# Mutating a nanobody against a DUF7668 domain

The surface this binder covers is mainly a helix and its flanking loops, where acidic and hydrophobic side chains lie side by side. It belongs to a DUF7668 domain-containing protein from Gammaproteobacteria, and the binder is a 118-residue nanobody (VHH). All structures and outcomes here are computed predictions, untested by experiment.

Target sequence: MKKPTIESSQEELIAFVRDWIDLCASGEAEYAFSFLDEPLDNSRSKWSLEDFEMVRFDHFGDNQLPVITSPLTVTGVLRNDIFEYDNGSGWGVEYDLPLNGVVSDFTLLFDFLKHGEDLRVILDDCHVM

Starting nanobody: QVQLQESGGGLVQAGGSLRLSCAASGTVDNINYMGWYRQAPGKERELVAGININGNTVYADSVKSRFTISRDNAKNTVYLQMNSLKPEDTAVYYCAALRRGDTIELYWGQGTQVTVSS

Backbone model:
């Protein structure tokens, strides 16, 4: 998996998020998190793997931590969307997170923010759609 | 801002018990999840137990049936009752909290040492 750049297509940004989730589902979550950058916003910190687990359990916990499922293996419609920020700072990708073998309404928001020739990759939010 | 203060750690003989407490202070409205994590020397930090706003709990397999998480919402305090302690439970234990303000806010305590001697 390759970190995107300012020359990456929108389709490549969406594919990065898909592949990032697949790493998490494949037991390589530490590697997936190594692609994430510190947010520019001082009001919040870069999410750790433990932070991500905490949010999943808070939202979906029913006496078990929900297991991330690879987007490549689920049937049904996985919603995803990409938008460009009006201020020209970069792109946001929303991507449904499959859990426990099925599509879920738990949606990840990734920011790809311009920084010279590179993009900063930020896991910005997780919410229910 | 939320501050988390752990207490109750210490040295205990194998087979003994300890009760950890973690009190949240500051902006404590909308604290939805609280949990305990631990990090042993040379290991990554791992979940021990968590409890969400609905009262549902999760436990690591290694502590199931020996540890019990509970919370007192009036005091914004989470507890970890640790029974039948083993030397492999030796670690720094961290409290964590998730608050749902305008955004999701994640907080970690400083940690408290638990040492289980054989």
């Amino acid at each position: 998996m390759k970190k995107p750049t300012i020359e990456s297509s929108q389709e490549e940004l969406i594919a990065f998020v898909r592949d990032w989730i697949d790493l998490c589902a494949s037991g390589e979550a530490e590697y997936a998190f190594s692609f994430l950058d510190e947010p520019l916003d001082n009001s919040r910190s870069k999410w750790s793997l433990e932070d991500f687990e905490m949010v999943r359990f808070d939202h979906f916990g029913d006496n078990q931590l929900p297991v991330i499922t690879s987007p490549l293996t689920v049937t049904g419609v996985l919603r995803n969307d990409i938008f460009e920020y009006d201020n020209g700072s970069g792109w946001g990708v929303e991507y449904d997170l499959p859990l426990n073998g099925v599509v879920s309404d738990f949606t990840l928001l990734f920011d790809f923010l311009k920084h010279g020739e590179d993009l900063r990759v930020i896991l910005d939010d997780c919410h229910v759609m | 801002q939320v501050q988390l203060q752990e207490s109750g750690g210490g040295l205990v003989q194998a087979g003994g018990s300890l009760r950890l407490s973690c009190a949240a202070s500051g902006t404590v409205d909308n604290i939805n999840y609280m949990g305990w994590y631990r990090q042993a020397p040379g290991k990554e930090r791992e979940l021990v137990a968590g409890i969400n706003i609905n009262g549902n709990t999760v436990y690591a397999d290694s502590v199931k049936s020996r540890f019990t998480i509970s919370r007192d919402n009036a005091k914004n305090t989470v507890y970890l009752q640790m029974n039948s302690l083993k030397p492999e439970d030796t670690a720094v234990y961290y409290c964590a909290a998730l608050r749902r303000g305008d955004t999701i806010e994640l907080y970690w305590g400083q940690g408290t040492q638990v040492t289980v001697s054989s």

Numbering runs sequentially along each chain and follows no antibody scheme. Every mutation is in the binder, and each mutant is compared with the template, the best design so far. The starting design has no reliably modelled position on the target.

## N56W

Q: Is N56W predicted to make the binder stickier to the target?

A: No, less sticky. This CDR2 mutation replaces a small polar amide with a bulky aromatic ring. Neither version docks reliably, so contacts cannot explain the drop. The template keeps N56.

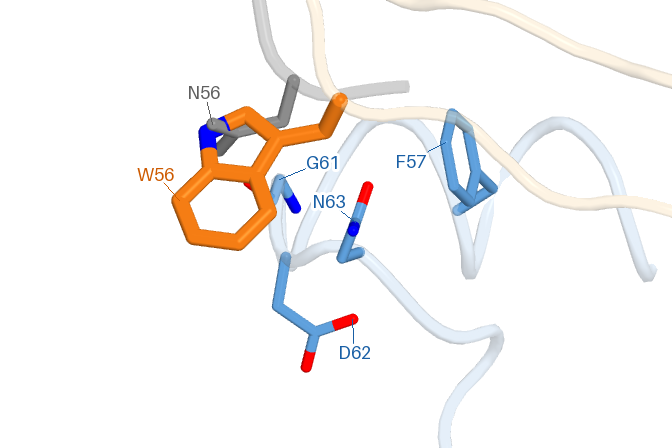
N56W near target F57, G61, D62 and N63, with the old side chain gray, the new one orange and target residues blue. The close-ups each come from a single predicted structure, whose polar contacts are dashed; the discussion ignores those that don't recur across predictions.

## V58I

Q: Is the V58I mutant predicted to bind worse than the template?

A: No, better. With valine at this CDR2 position the complex is uncertain, whereas isoleucine rests against target F57, Q64 and L65. Its extra carbon may help it reach the hydrophobic side chains there. V58I enters the template.

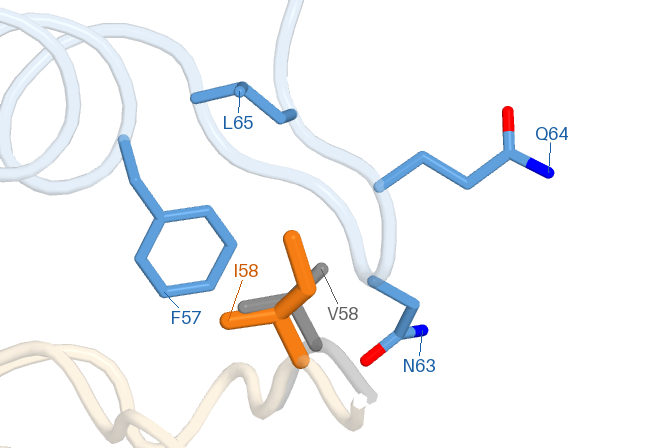
V58I with target F57, N63, Q64 and L65.

## R100F

Q: Does R100F reduce predicted binding?

A: Yes, it does. Binder R100, in CDR3, forms a salt bridge with target D58. Phenylalanine has no charge to offer that carboxylate, which probably explains the decline, and the mutant cannot be placed with confidence. R100 stays.

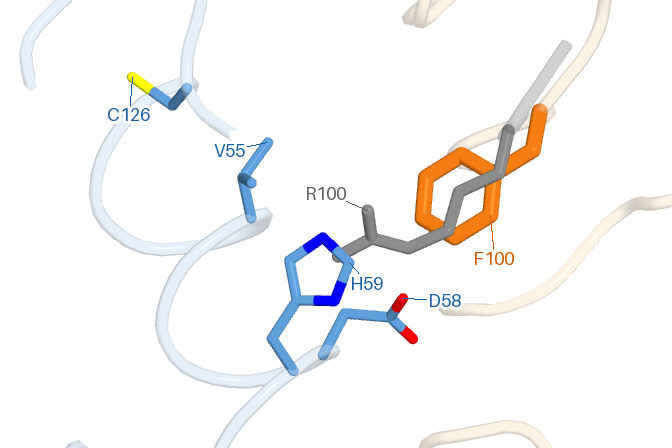
R100F with target V55, D58, H59 and C126.

## Y33W

Q: Is Y33W a predicted upgrade?

A: No, a large downgrade. Binder Y33, in CDR1, lies against target M54, F57 and D58, and has a backbone hydrogen bond with that aspartate. With tryptophan, the binding arrangement becomes uncertain. The side chain is still aromatic, so its larger double ring may simply fit poorly against the helix. Y33 stays.

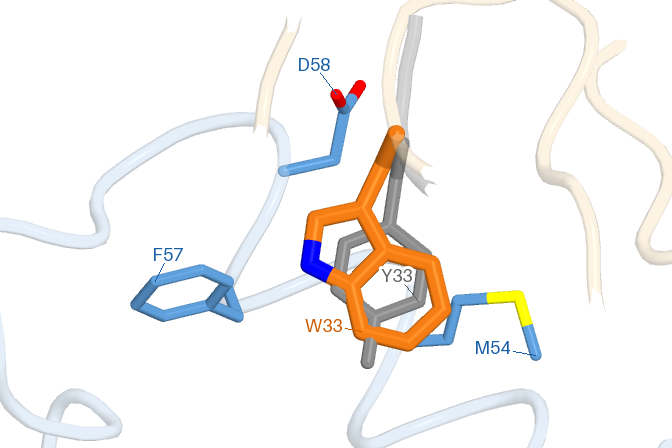
Y33W laid onto the template's pose, with target M54, F57 and D58.

## Y33H

Q: How would you characterise the predicted outcome of Y33H?

A: Severely impaired binding. Histidine's ring is smaller and more polar, and the model no longer docks the binder reliably. It probably cannot cover target M54, F57 and D58 as tyrosine does. With both a larger and a smaller ring faring badly, the fit here looks specific, and the template keeps Y33.

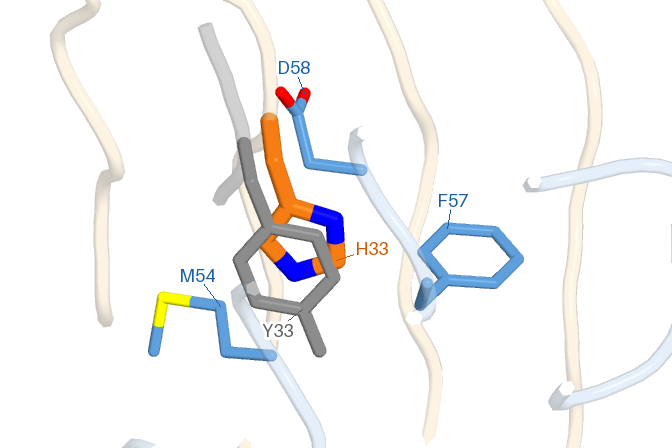
Y33H with target M54, F57 and D58.

## N32Y

Q: Would you kindly tell me whether N32Y is predicted to improve on the template?

A: No, it is a step backward. Binder N32, in CDR1, only grazes target D58, yet tyrosine leaves the complex ill-defined. So light a contact explains little, though a large ring might disturb the loop that carries binder Y33. N32 stays.

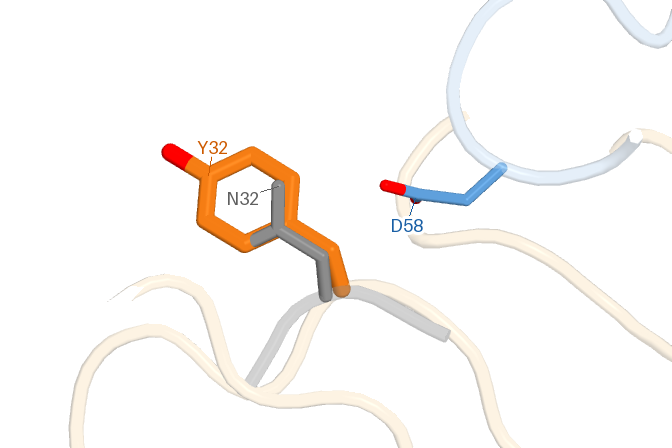
N32Y with target D58.

## I51Y

Q: Is I51Y expected to make the binder stickier?

A: No, about equally sticky. Either side chain at this CDR2 position just brushes target F57. Elsewhere, binder N32 gains a hydrogen bond to target D58, binder R100 gains one to target H59, and binder I53 gains a backbone hydrogen bond with target D58. Binder Y33 loses its backbone bond with that aspartate. The reshuffling brings no clear benefit, so the template keeps I51.

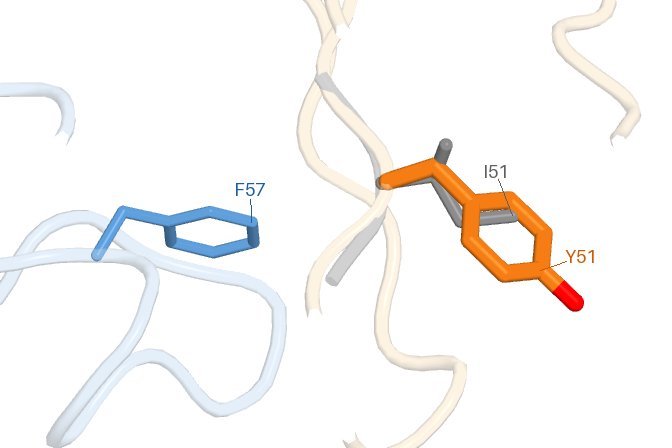
I51Y with target F57.

## G50N

Q: Is the G50N mutant modelled as a worse binder than the template?

A: Yes, far worse. Binder G50, in CDR2, makes only marginal contact with target F57, and asparagine leaves no dependable docking. Glycine has no side chain, so its value may be the room it leaves for the target's ring. G50 stays.

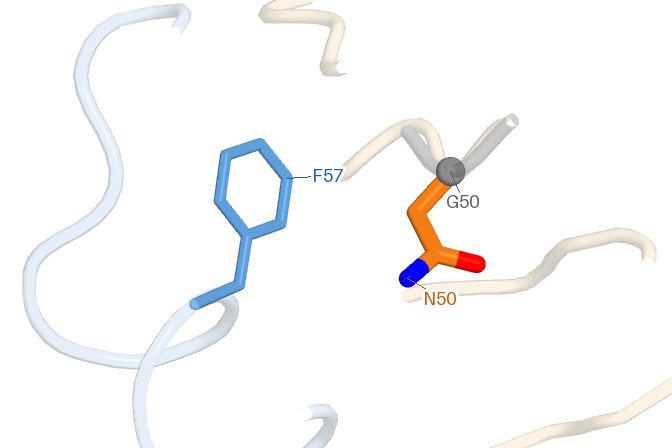
G50N laid onto the template's pose, with target F57.

## Y33K

Q: Does Y33K reduce computed binding?

A: Yes, sharply. Lysine could in principle pair with target D58, but no convincing complex emerges. A flexible, charged chain is probably a poor substitute for a flat ring against target M54 and F57. As with tryptophan and histidine, the result suggests that tyrosine's particular shape matters, and Y33 stays.

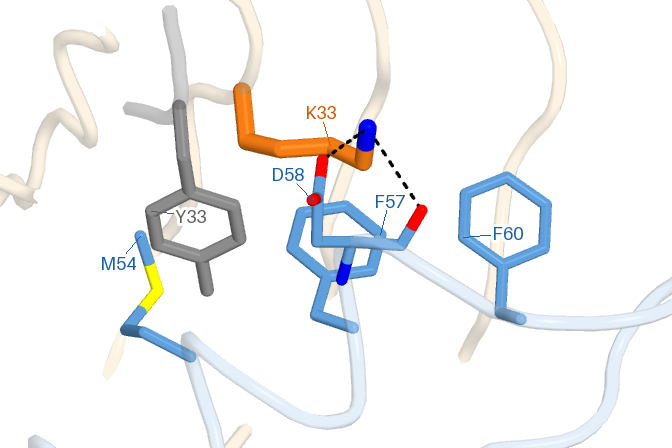
Y33K with target M54, F57, D58 and F60.

## A96L

Q: Does the model rate A96L an upgrade?

A: No, a major downgrade. Binder A96, in CDR3, sets its methyl group against target M54, while the leucine mutant has no trustworthy placement. Both residues are hydrophobic, so crowding is the likely problem. A96 stays.

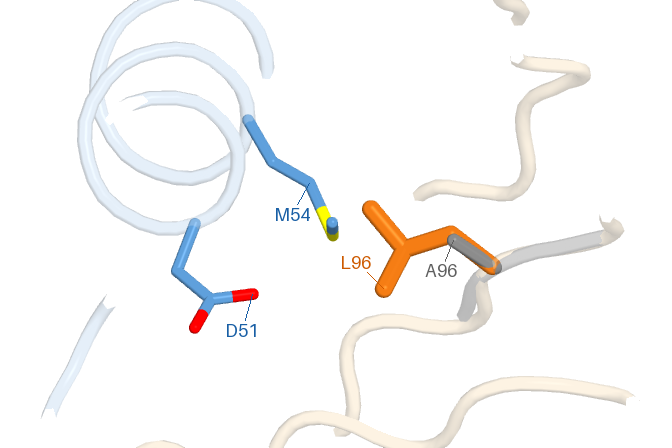
A96L laid onto the template's pose, with target D51 and M54.

## R100T

Q: What is the predicted binding outcome of R100T?

A: Impaired binding. Short, neutral threonine cannot reproduce arginine's salt bridge with target D58, and the docking becomes uncertain. An aromatic and a small polar replacement both fall behind, which points to arginine's charge and reach as the useful features. R100 stays.

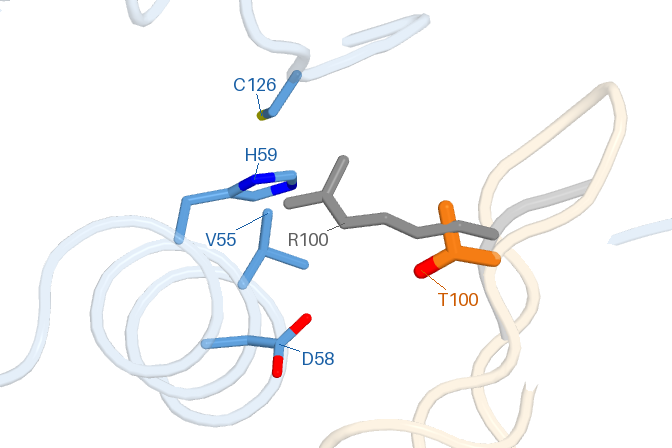
R100T with target V55, D58, H59 and C126.

## L106E

Q: Could you please say whether L106E is predicted to be an improvement?

A: No, it is a long step backward. Binder L106, in CDR3, nestles against target W47, D51 and M54. With glutamate, the model finds no reliable arrangement. The new negative charge would face two hydrophobic residues and an aspartate, probably sacrificing packing while adding repulsion. The mutation is dropped.

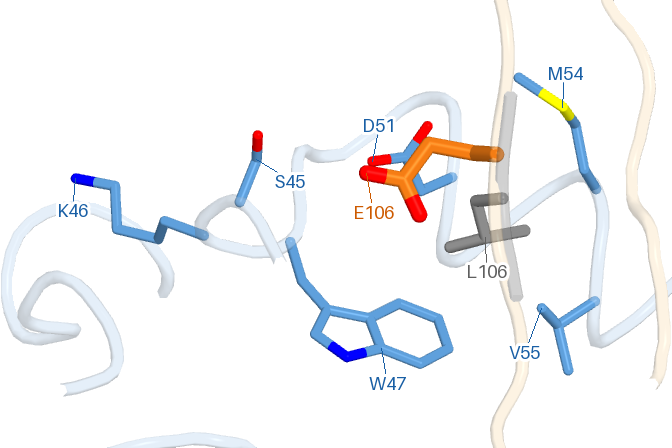
L106E with target S45, K46, W47, D51, M54 and V55.

## L106F

Q: Is L106F predicted to make the binder stickier?

A: Yes, much stickier. Phenylalanine meets the same target residues as leucine: W47, D51 and M54. Its broad, uncharged ring probably fills this patch more fully, consistent with glutamate's poor showing. Elsewhere, binder N32 gains a hydrogen bond to target D58, and binder framework residue R45 gains a salt bridge with target E50. L106F joins V58I in the template.

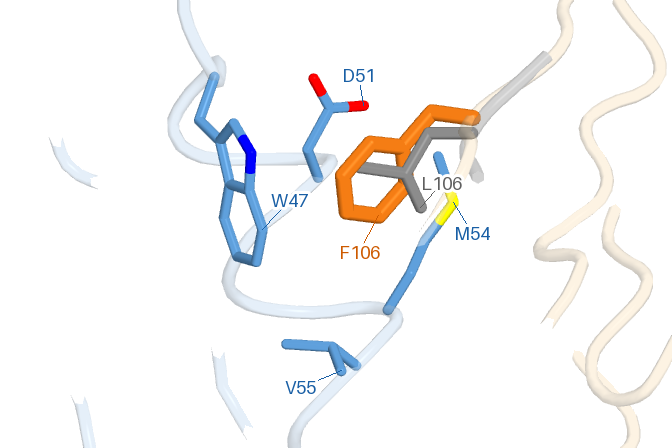
L106F with target W47, D51, M54 and V55.

## T57L/I58Q

Q: Is the T57L/I58Q mutant predicted to bind worse than the template?

A: No, far better. In CDR2, binder T57 has a backbone hydrogen bond with target N63, whereas leucine only skims target F57 and N63. At binder position 58, glutamine keeps isoleucine's contact with target F57 but gives up target Q64 and L65, so those two seem dispensable.

Neighbouring contacts shift too. Binder N56 now lies against target F57 and G61, and binder N52 moves its hydrogen bond from the backbone of target F57 to that of target D58. Binder N32 and Y33 lose their hydrogen bonds with target D58. CDR2 may be seated better overall, but neither mutation is tried alone, so neither can take the credit. Both enter the template.

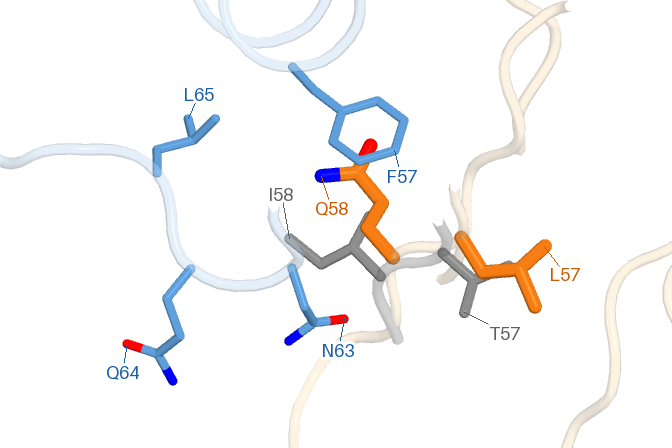
T57L/I58Q with target F57, N63, Q64 and L65.

## Y59S/I104L

Q: Does Y59S/I104L reduce predicted binding?

A: No, binding holds about level. At binder position 59 in CDR2, serine preserves tyrosine's backbone hydrogen bond with target N63. At position 104 in CDR3, leucine touches target W47, as isoleucine does, and adds target V55. Binder L98 gains contact with target D58, while binder Y37 and L98 lose contact with target M54. These changes may offset each other, and the template stays as it is.

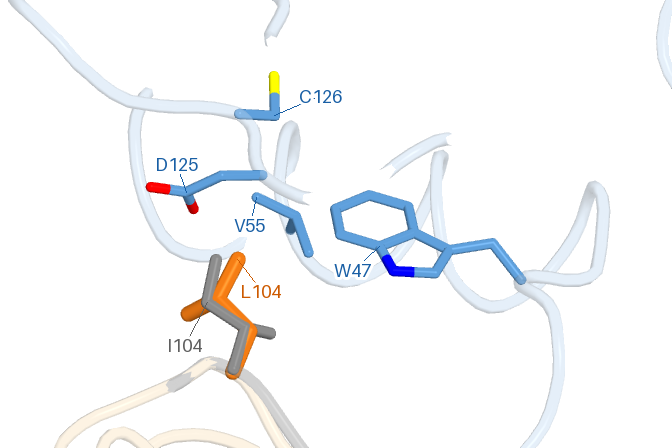
I104L with target W47, V55, D125 and C126.

## The resulting design

The best design carries T57L/V58Q/L106F relative to the start, with position 58 changing by way of isoleucine. It is predicted to bind far better than the starting nanobody, and its interface is confidently modelled.

Final nanobody: QVQLQESGGGLVQAGGSLRLSCAASGTVDNINYMGWYRQAPGKERELVAGININGNLQYADSVKSRFTISRDNAKNTVYLQMNSLKPEDTAVYYCAALRRGDTIEFYWGQGTQVTVSS

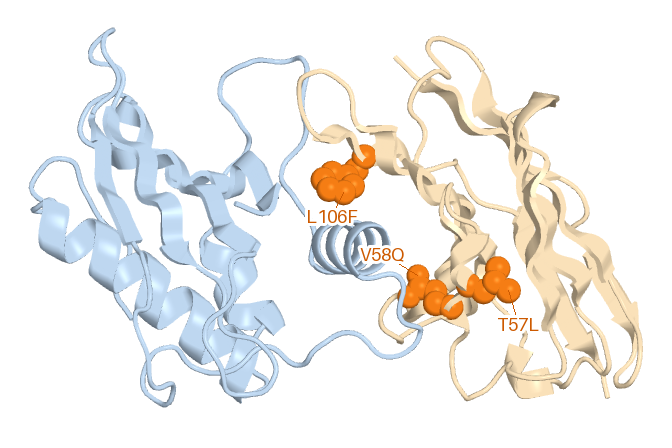
The whole final complex, with the target pale blue, the binder pale orange and the side chains that differ from the start as orange spheres.

## What this target wants from a binder

The predictions favor close-fitting hydrophobic cover over target W47, M54, V55 and F57. Binder F106 spans the first three, with phenylalanine preferred to leucine. Binder Y33 covers target M54 and F57, and tyrosine beats every replacement tried. Binder L98, I104 and the framework's Y37 and W108 extend this cover, although mutations do not test them individually.

Acidic residues on the helix have charged or polar partners: binder R100 pairs with target D58, binder R45 pairs with target E50, and binder W108 hydrogen-bonds to target D51. Of these, only the preference for R100 is tested directly. In CDR2, the models favor L57 and Q58 together, with binder N52, N56 and Q58 gathered around target F57.

The predictions argue against enlarging binder G50 or A96, putting tyrosine at binder position 32, removing the positive charge at 100, or placing an acid at 106. Extra bulk appears to help only where the target has room for it.